Mutations in a nanobody designed against Fulvivirga phosphoribosylpyrophosphate synthetase

The nanobody covered the exposed side of an acidic β-strand on its target, a phosphoribosylpyrophosphate synthetase sequence from Fulvivirga, together with parts of the neighbouring strand, loops and helices. All structures and outcomes below were computed, and no measurement of affinity backs them.

Target sequence: MSKHDLHTVVEVLNTLKKEGFKDDFEFSNHSLKRVGQSKPYKVSEVEVVDEFRFEGETNPSDSSILYALKTEDGKKGTLIDSYGPQSNVELQNFIKEAS

Starting nanobody: QVQLVESGGGLVQPGGSLRLSCAASGSSSKRKIRGWYRQAPGKQRELVAHISKLGVTRYADSVKGRFTISRDNAKNTVYLQMNSLKPEDTAVYYCNEAKPGNYYLNYSGDDEDDSWGQGTQVTVSS

Backbone model:
């Protein structure tokens, strides 16, 4: 158990929002975007600042990863990815290249 | 492998200032976090500050308002401006480069993929 792990996804999200990570990101149609915006980000425009892993409360297959992101156009925000049965391979490759 | 070289340490009076530099070679293709850690005699190594490539910074509470981390992309160099120095700031200061994985509370920096400099001594004494 890492000492930097927070108790819940909600607690980590609230901490990150207080630090200016206010945008929500999503990965769809082969690209990273801010929710509600159409601008796609290239991998070269995105920096993974931190990541947090969470186990499902009753089922490990409900686990998720929270990424804290900074973009070259100055946005800071978060992206949540599930890595059990709902894992997104394209997103994982994007994150690997942006890390 | 990245090579990290610290400089700028020395002896300074309380209330004085120092600027530490950490030059990196071979790191231009990496998107790692760079930071400064310090270790005083008999104490555990602790995070002082770190900065991401796109400028996201974090500071230990004990140095907020007195220390500023910055970077110069052209020189591939990270700086720590240390103002209003106190005797308790006396330590060996280490520069590092690490994968993202914890944000500002990752005080140890002991991931085996981290790269470390050799350290520079800062002594604050009258």
């Amino acid at each position: 158990m890492s000492k930097h792990d927070l108790h819940t996804v909600v607690e980590v999200l609230n901490t990150l929002k207080k630090e200016g990570f206010k945008d929500d990101f999503e990965f769809s149609n082969h690209s990273l975007k801010r929710v509600g915006q159409s601008k796609p980000y290239k991998v070269s425009e995105v920096e993974v600042v931190d990541e947090f892993r969470f186990e499902g409360e009753t089922n490990p297959s409900d686990s998720s990863i929270l990424y804290a992101l900074k973009t070259e156009d100055g946005k800071k925000g978060t992206l949540i990815d599930s890595y059990g049965p709902q894992s997104n391979v394209e997103l994982q490759n994007f994150i690997k290249e942006a890390s | 492998q990245v090579q990290l070289v610290e400089s700028g340490g020395g002896l300074v009076q309380p209330g004085g200032s120092l600027r530490l530099s950490c030059a990196a070679s071979g790191s231009s293709s990496k998107r790692k976090i760079r930071g400064w850690y310090r270790q005083a005699p008999g104490k555990q190594r602790e995070l002082v500050a770190h900065i991401s490539k796109l400028g996201v910074t974090r500071y230990a509470d004990s140095v907020k308002g007195r220390f500023t981390i910055s970077r110069d992309n052209a020189k591939n160099t990270v700086y720590l401006q240390m103002n209003s120095l106190k005797p308790e700031d006396t330590a060996v200061y280490y520069c590092n480069e690490a994968k993202p994985g914890n944000y500002y509370l990752n005080y140890s920096g002991d991931d085996e993929d981290d790269s470390w400099g050799q350290g520079t001594q800062v002594t604050v004494s009258s």

Both chains are numbered sequentially, without an antibody numbering scheme. At the start, the binder's CDR2 loop lay against target E47 and K70, CDR3 ran along target V48 to D50, and CDR1 reached the target's C-terminus. Each trial mutated the best binder so far, called the parent, and was compared with it.

Trial 1 made S52L in CDR2, where the serine had hydrogen-bonded to target E47. The result was a predicted loss, and no reliable binding geometry emerged. Leucine is bulkier and has no hydroxyl, so it probably could neither fit the site nor satisfy the glutamate.

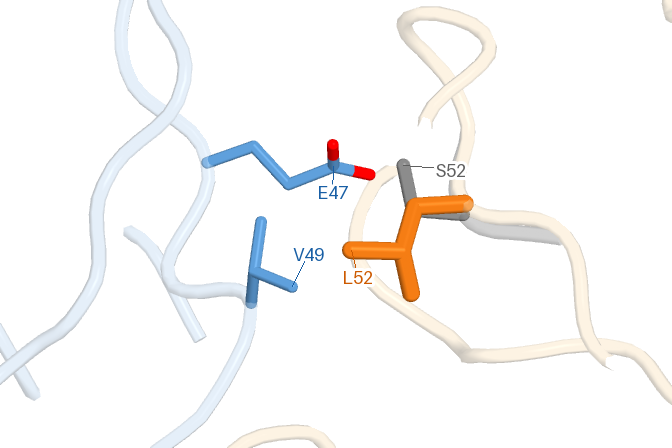
S52L overlaid on the parent's pose near target E47 and V49, with the old side chain gray, the new one orange and target residues blue. Throughout, dashed lines are the polar contacts of just the one model drawn; the text follows the consensus of the predictions, so the two can differ.

Trial 2 combined S52P/L54M/Y107L. Besides the S52 hydrogen bond, this involved L54, which packed against target E47, K70, T71 and E72 and bonded to E47 and K70 through its backbone, and Y107, which grazed target K3. The combination was predicted to be deleterious. The model could not place the binder with confidence; the missing hydroxyl at 52 was one possible cause among three changes.

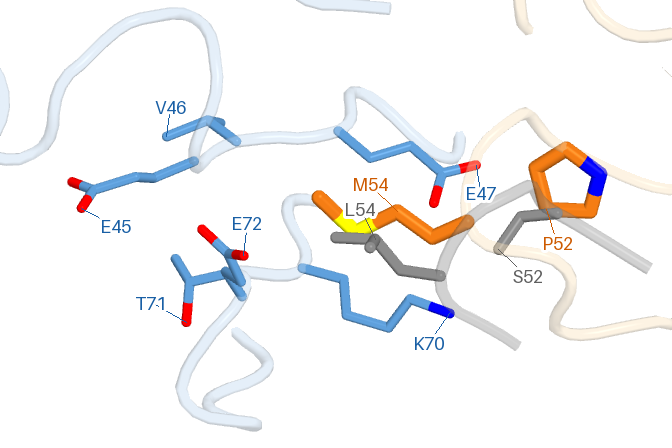
S52P and L54M with target E47, K70, T71 and E72.

Trial 3 introduced K53R/P100S/Y103L. The backbone of K53 had bonded to target E47, P100 had rested on V48 and V49, and Y103 had met D50 through packing and a backbone hydrogen bond. A predicted gain made this variant the parent. R53 kept the E47 bond and added one to the backbone of V46, while S100 made no lasting contact. L103 packed on V49 and paired with it backbone to backbone, and binder Y104 took over the D50 contacts. CDR3 may have fitted the strand better this way, although no single mutation could be credited.

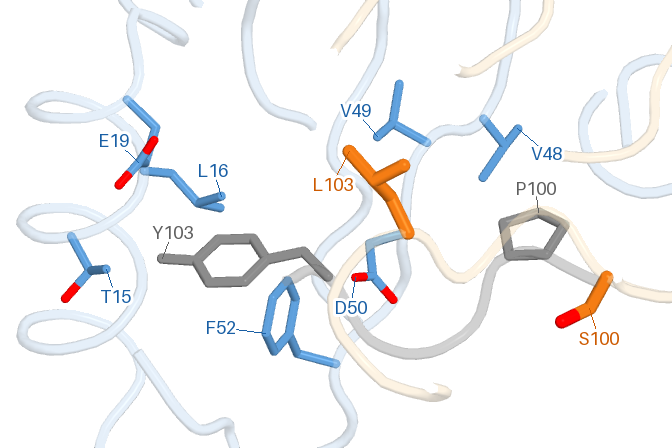
P100S and Y103L with target L16, E19, V48, V49 and D50.

Trial 4 made L105G, replacing a CDR3 leucine that packed against target K3. The mutation was predicted to be beneficial and was carried forward. The glycine backbone hydrogen-bonded to target D50, and binder Y104 gained packing on target M1. Removing the side chain probably gave the loop room or flexibility to settle closer.

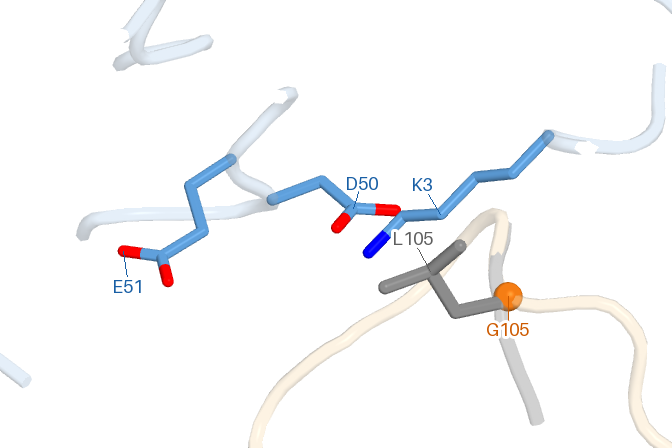
L105G with target K3, D50 and E51.

Trial 5 tested R53K/L54I/L103K. In this parent, R53 bonded to target V46 and E47 and formed a salt bridge with E72, L54 lay against E47 and K70 to E72, and L103 paired with V49. The predicted loss was large, with no dependable pose. Lysine at 53 had been tolerated in the starting design, so branching at 54 or a charge beside the nonpolar V49 seemed likelier causes.

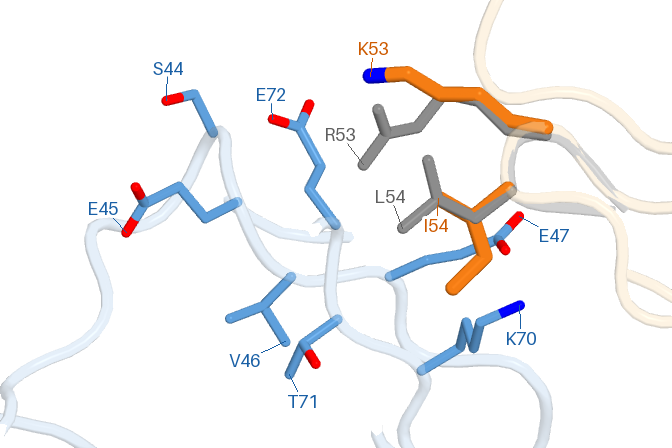
R53K and L54I overlaid on the parent's pose near target V46, E47, K70 and E72.

Trial 6 changed only that arginine, the partner of target V46, E47 and E72, with R53V. This was predicted to be deleterious. The binder adopted a different pose, in which the V53 backbone bonded to target D50. A short nonpolar side chain could not reproduce the arginine's polar contacts, which may have helped locate CDR2 on the acidic surface.

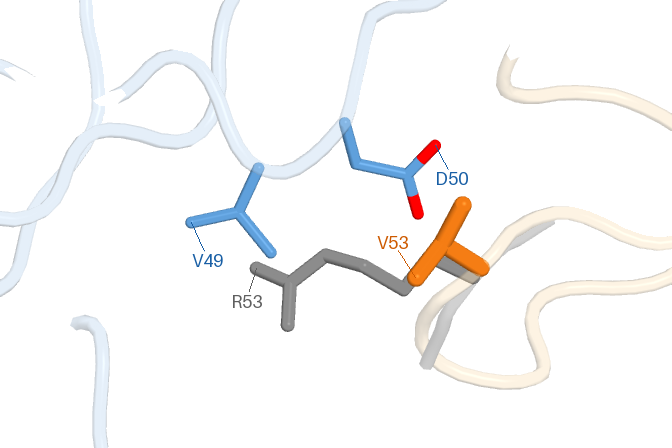
R53V near target V49 and D50, with the parent overlaid on the new pose.

Trial 7 applied S52Y/L54V/R58S to CDR2. S52 had bonded to target E47, L54 had packed beside K70, and R58 had bonded to the backbone of M1. A large predicted loss followed. The binder moved elsewhere, with Y52 on target D50 and F52, V54 on L16, F21 and D50, and S58 only brushing H4, D5 and H7. The new packing apparently did not compensate for the original CDR2 contacts.

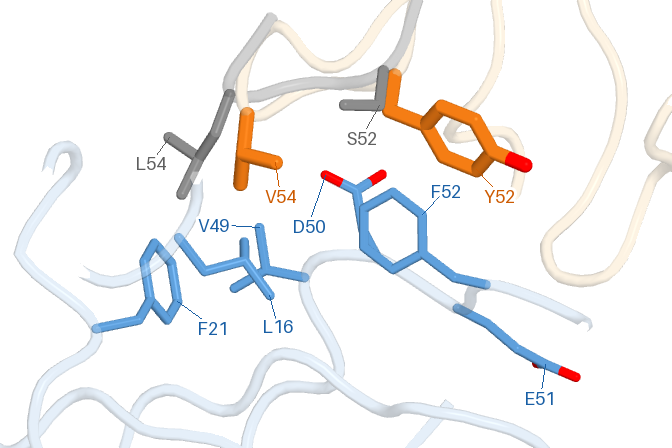
S52Y and L54V near target L16, F21, D50 and F52, with the parent overlaid on the new pose.

Trial 8 spanned all three loops with R31I/L54Y/G105R. R31 had hydrogen-bonded to the backbone of target E97, A98 and S99, L54 had occupied its site by K70, and G105 had bonded to D50. The set was predicted to be strongly deleterious. No credible complex was obtained, and the effects of added bulk at 54 and 105 could not be separated from the loss of R31.

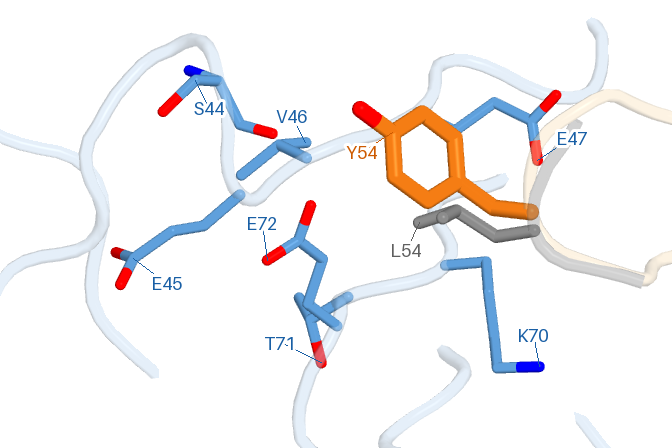
L54Y overlaid on the parent's pose near target E47, K70, T71 and E72.

Trial 9 made R31K/L54Q/Y104I. R31 and L54 had the contacts just described, while Y104 packed on target M1, F21, V49 and D50. The outcome was a predicted loss. In a different pose, K31 had no stable partner, Q54 lay on target L16, F21, V49 and D50, and I104 moved to D5 and F54. Altering two packing residues together may have released the original arrangement.

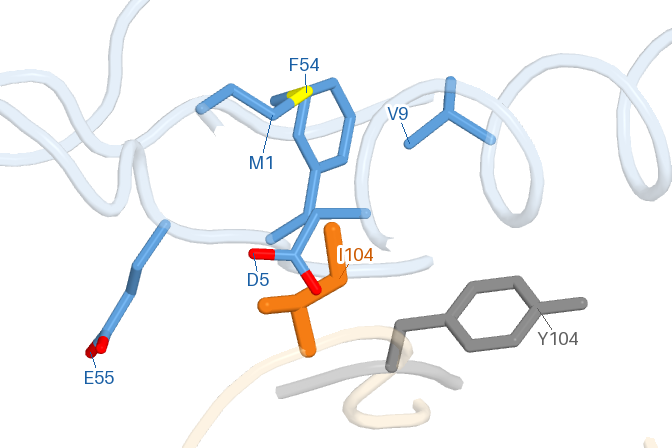
Y104I near target D5 and F54, with the parent overlaid on the new pose.

Trial 10 made G101L at a CDR3 position that only skimmed target V48 and V49. It was predicted to be deleterious. The pose shifted, and L101 took over the V49 packing and backbone pairing from L103, which now touched target L16. Binder S100 and N102 gained bonds to D50, but R58 lost its bond to M1. The leucine seemed to push the loop into a less favorable register.

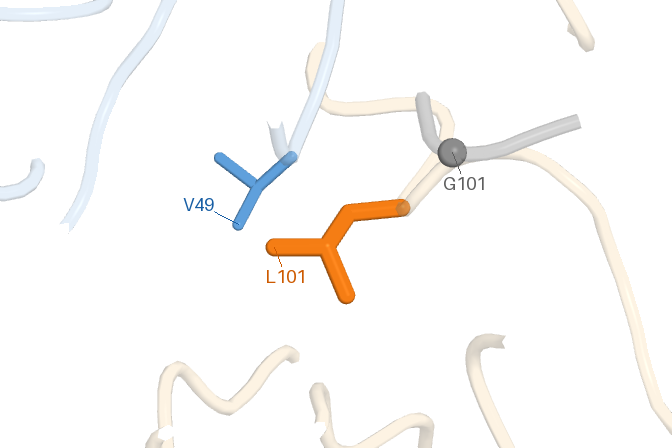
G101L at target V49, with the parent overlaid on the new pose.

Trial 11 made D111N, at a CDR3 residue with no persistent target contact. This brought a predicted gain and became the parent. N111 also stayed clear of the target, while binder R31 gained packing on target S99. The contacts did little to explain the result, though removing a negative charge may have eased repulsion from the acidic surface.

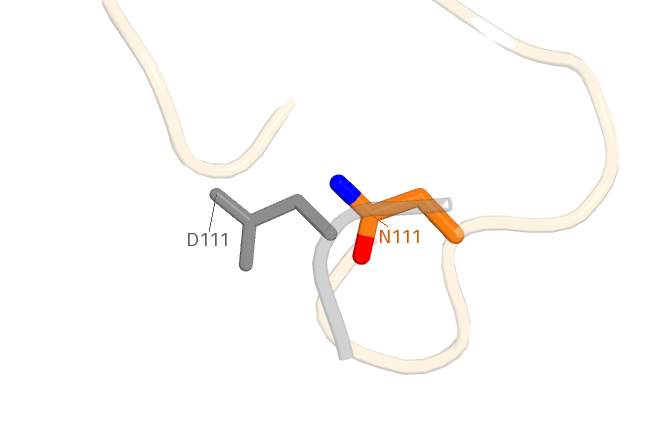
D111N, with no target residue close enough to be drawn.

Trial 12 tested G105R by itself; the glycine by now touched target D50 only lightly. A loss was predicted. The arginine found no steady partner, and the binder lost the contacts of R31 with S99, R58 with M1 and N102 with D50. As with the original leucine, a large side chain here probably hindered the fit of the loop, despite a charge suited to this target.

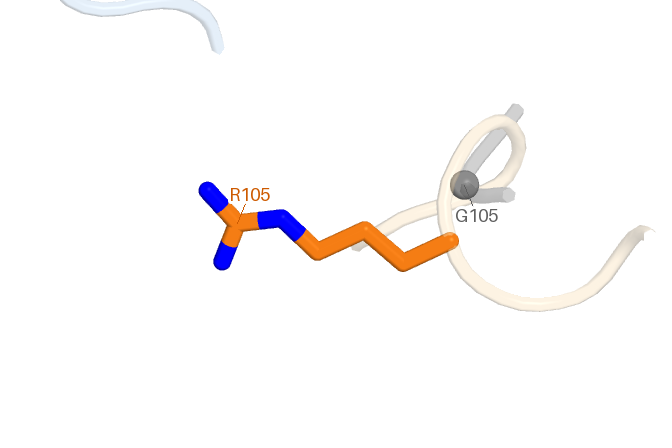
G105R, with no target residue near enough to be shown.

Trial 13 made K30L in CDR1, where the lysine had hydrogen-bonded to the backbone of target E97. The change was predicted to be deleterious. L30 did not engage the target, and binder N102 exchanged its packing on D50 for a backbone bond with V49. The lysine's amino group probably suited the exposed carbonyl near the helix end, to which leucine offered nothing.

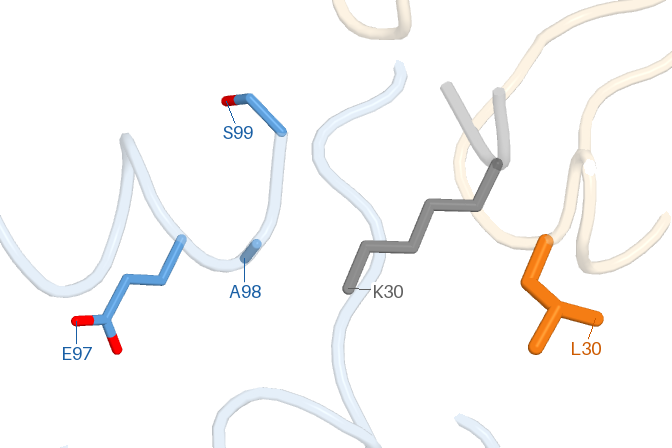
K30L with target E97, A98 and S99.

Trial 14 made Y104S. The tyrosine had packed on target M1, L16, F21 and D50, with backbone bonds to K3 and D50. The substitution produced a large predicted loss. S104 bonded to D50 through both backbone and side chain, binder R58 gained a salt bridge with target E19, and R53 packed on E47, but the ring's contacts were gone. Polar bonds apparently could not replace coverage of this hydrophobic patch.

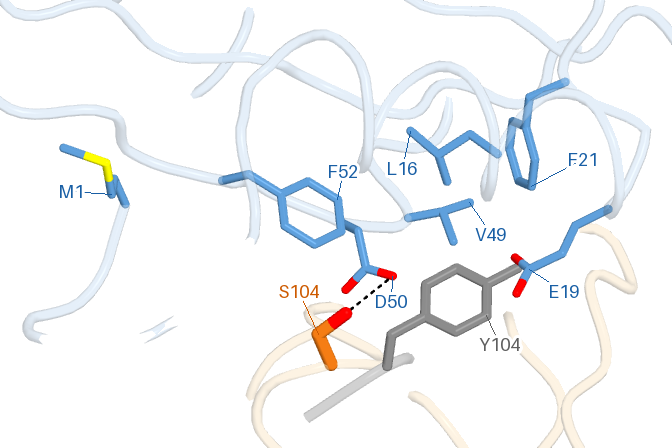
Y104S with target M1, L16, F21 and D50.

Trial 15 made L54D, changing the residue that packed on target E47, K70, T71 and E72. It was predicted to be strongly deleterious, and the binding mode was left unresolved. Although K70 was nearby, aspartate probably gave up nonpolar packing while placing a negative charge between two glutamates.

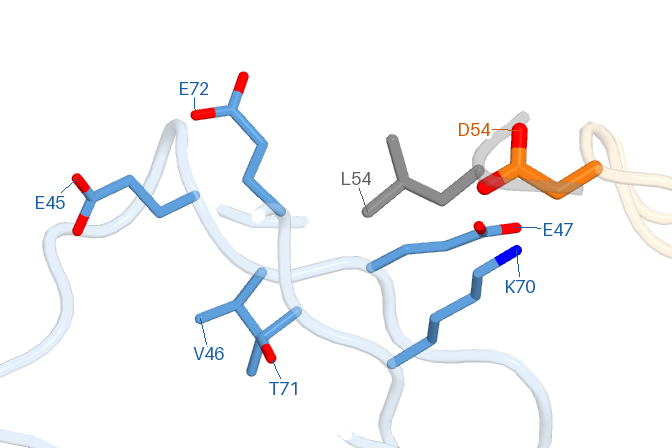
L54D with target E47, K70, T71 and E72.

Trial 16 made V56D in CDR2, where valine had packed against target F21, V49, K70 and K76. Here the predicted loss was also large. D56 formed salt bridges with both lysines but no longer packed on F21 or V49, and binder Y104 lost its backbone bond to K3. Other contacts appeared, including a salt bridge from R53 to target E72. The cost of a charge beside hydrophobic residues probably outweighed these additions.

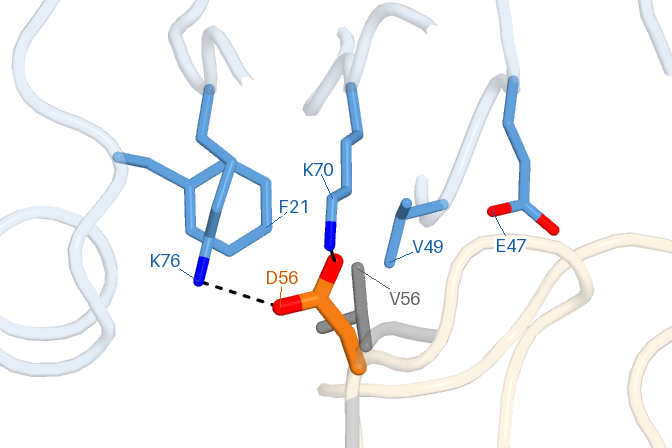
V56D with target F21, V49, K70 and K76.

Trial 17 replaced three arginines through R31Q/R53G/R58M. R31 had packed on target V48 and S99, R53 had bonded to V46 and E47, and R58 to M1. The variant was predicted to be highly deleterious and could not be positioned reliably. Losing both these contacts and positive charge plausibly mattered against an acidic target, though the individual contributions were unknown.

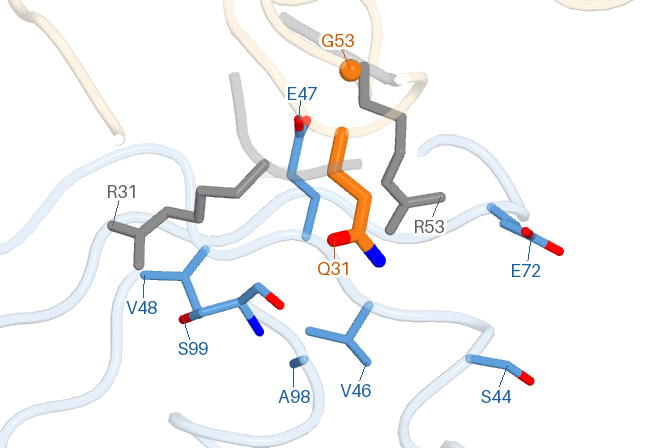
R31Q and R53G overlaid on the parent's pose near target V46, E47, V48 and S99.

Trial 18 combined R31N/S52F/R58W, at residues that had contacted target V48 and S99, E47, and M1, respectively. The model returned a large predicted loss. In a shifted pose, N31 just reached E47, F52 packed on E47 and V49, and W58 had no consistent contact. Binder Y104 lost M1, K3 and F21, suggesting that the disturbance had spread to CDR3.

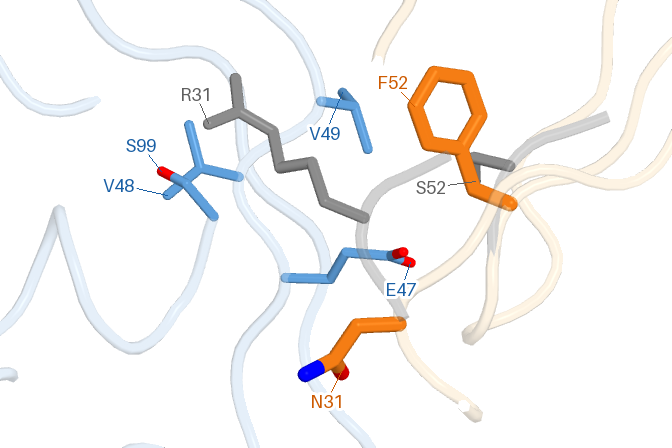
R31N and S52F with target E47, V48, V49 and S99.

Trial 19 made S52D at the serine that hydrogen-bonded to target E47. This was predicted to be strongly deleterious, and no trustworthy pose was found. Aspartate probably set one carboxylate against another. Taken with the other substitutions at 52, this pointed to a need for a small, neutral hydrogen-bond donor.

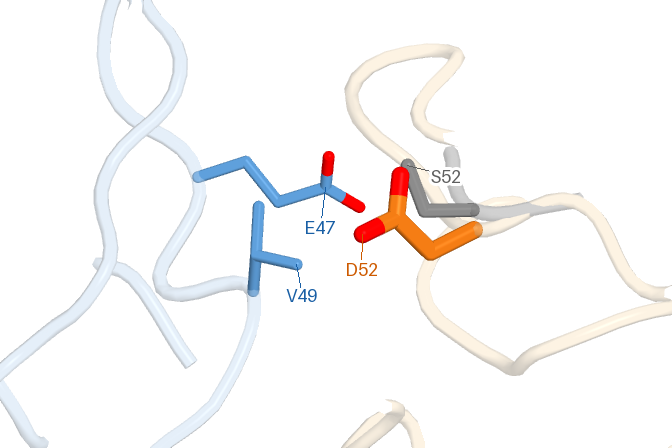
S52D overlaid on the parent's pose near target E47 and V49.

The best design overall came from trial 11 and carried K53R/P100S/Y103L/L105G/D111N. It showed a large predicted gain over the start, and its interface was modelled with confidence.

Final nanobody: QVQLVESGGGLVQPGGSLRLSCAASGSSSKRKIRGWYRQAPGKQRELVAHISRLGVTRYADSVKGRFTISRDNAKNTVYLQMNSLKPEDTAVYYCNEAKSGNLYGNYSGDNEDDSWGQGTQVTVSS

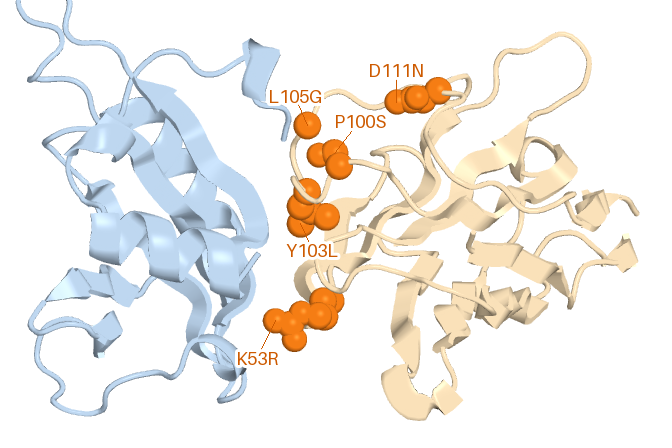
The final complex, with the target pale blue, the binder pale orange and side chains that differ from the start as orange spheres.

The predictions favored a binder that held the target's E47 to D50 strand with both CDR2 and CDR3. In CDR2, they favored a small hydroxyl at 52 for target E47, a long basic residue at 53, leucine at 54 against E47 and K70 to E72, and a compact hydrophobic residue at 56 on F21 and V49. In CDR3, they favored an aromatic ring at 104 over target M1, L16 and F21, with glycine at 101 and 105. Leucine at 103 paired with V49, although its benefit was never isolated.

At the margins, the predictions favored lysine at binder position 30 and a neutral residue over aspartate at 111. Arginines 31 and 58 were retained, but were only ever replaced alongside other residues. The changes to avoid were acidic residues at 52, 54 or 56, bulk at 52, 101 or 105, and trading hydrophobic packing for polar contacts, even where new hydrogen bonds or salt bridges formed.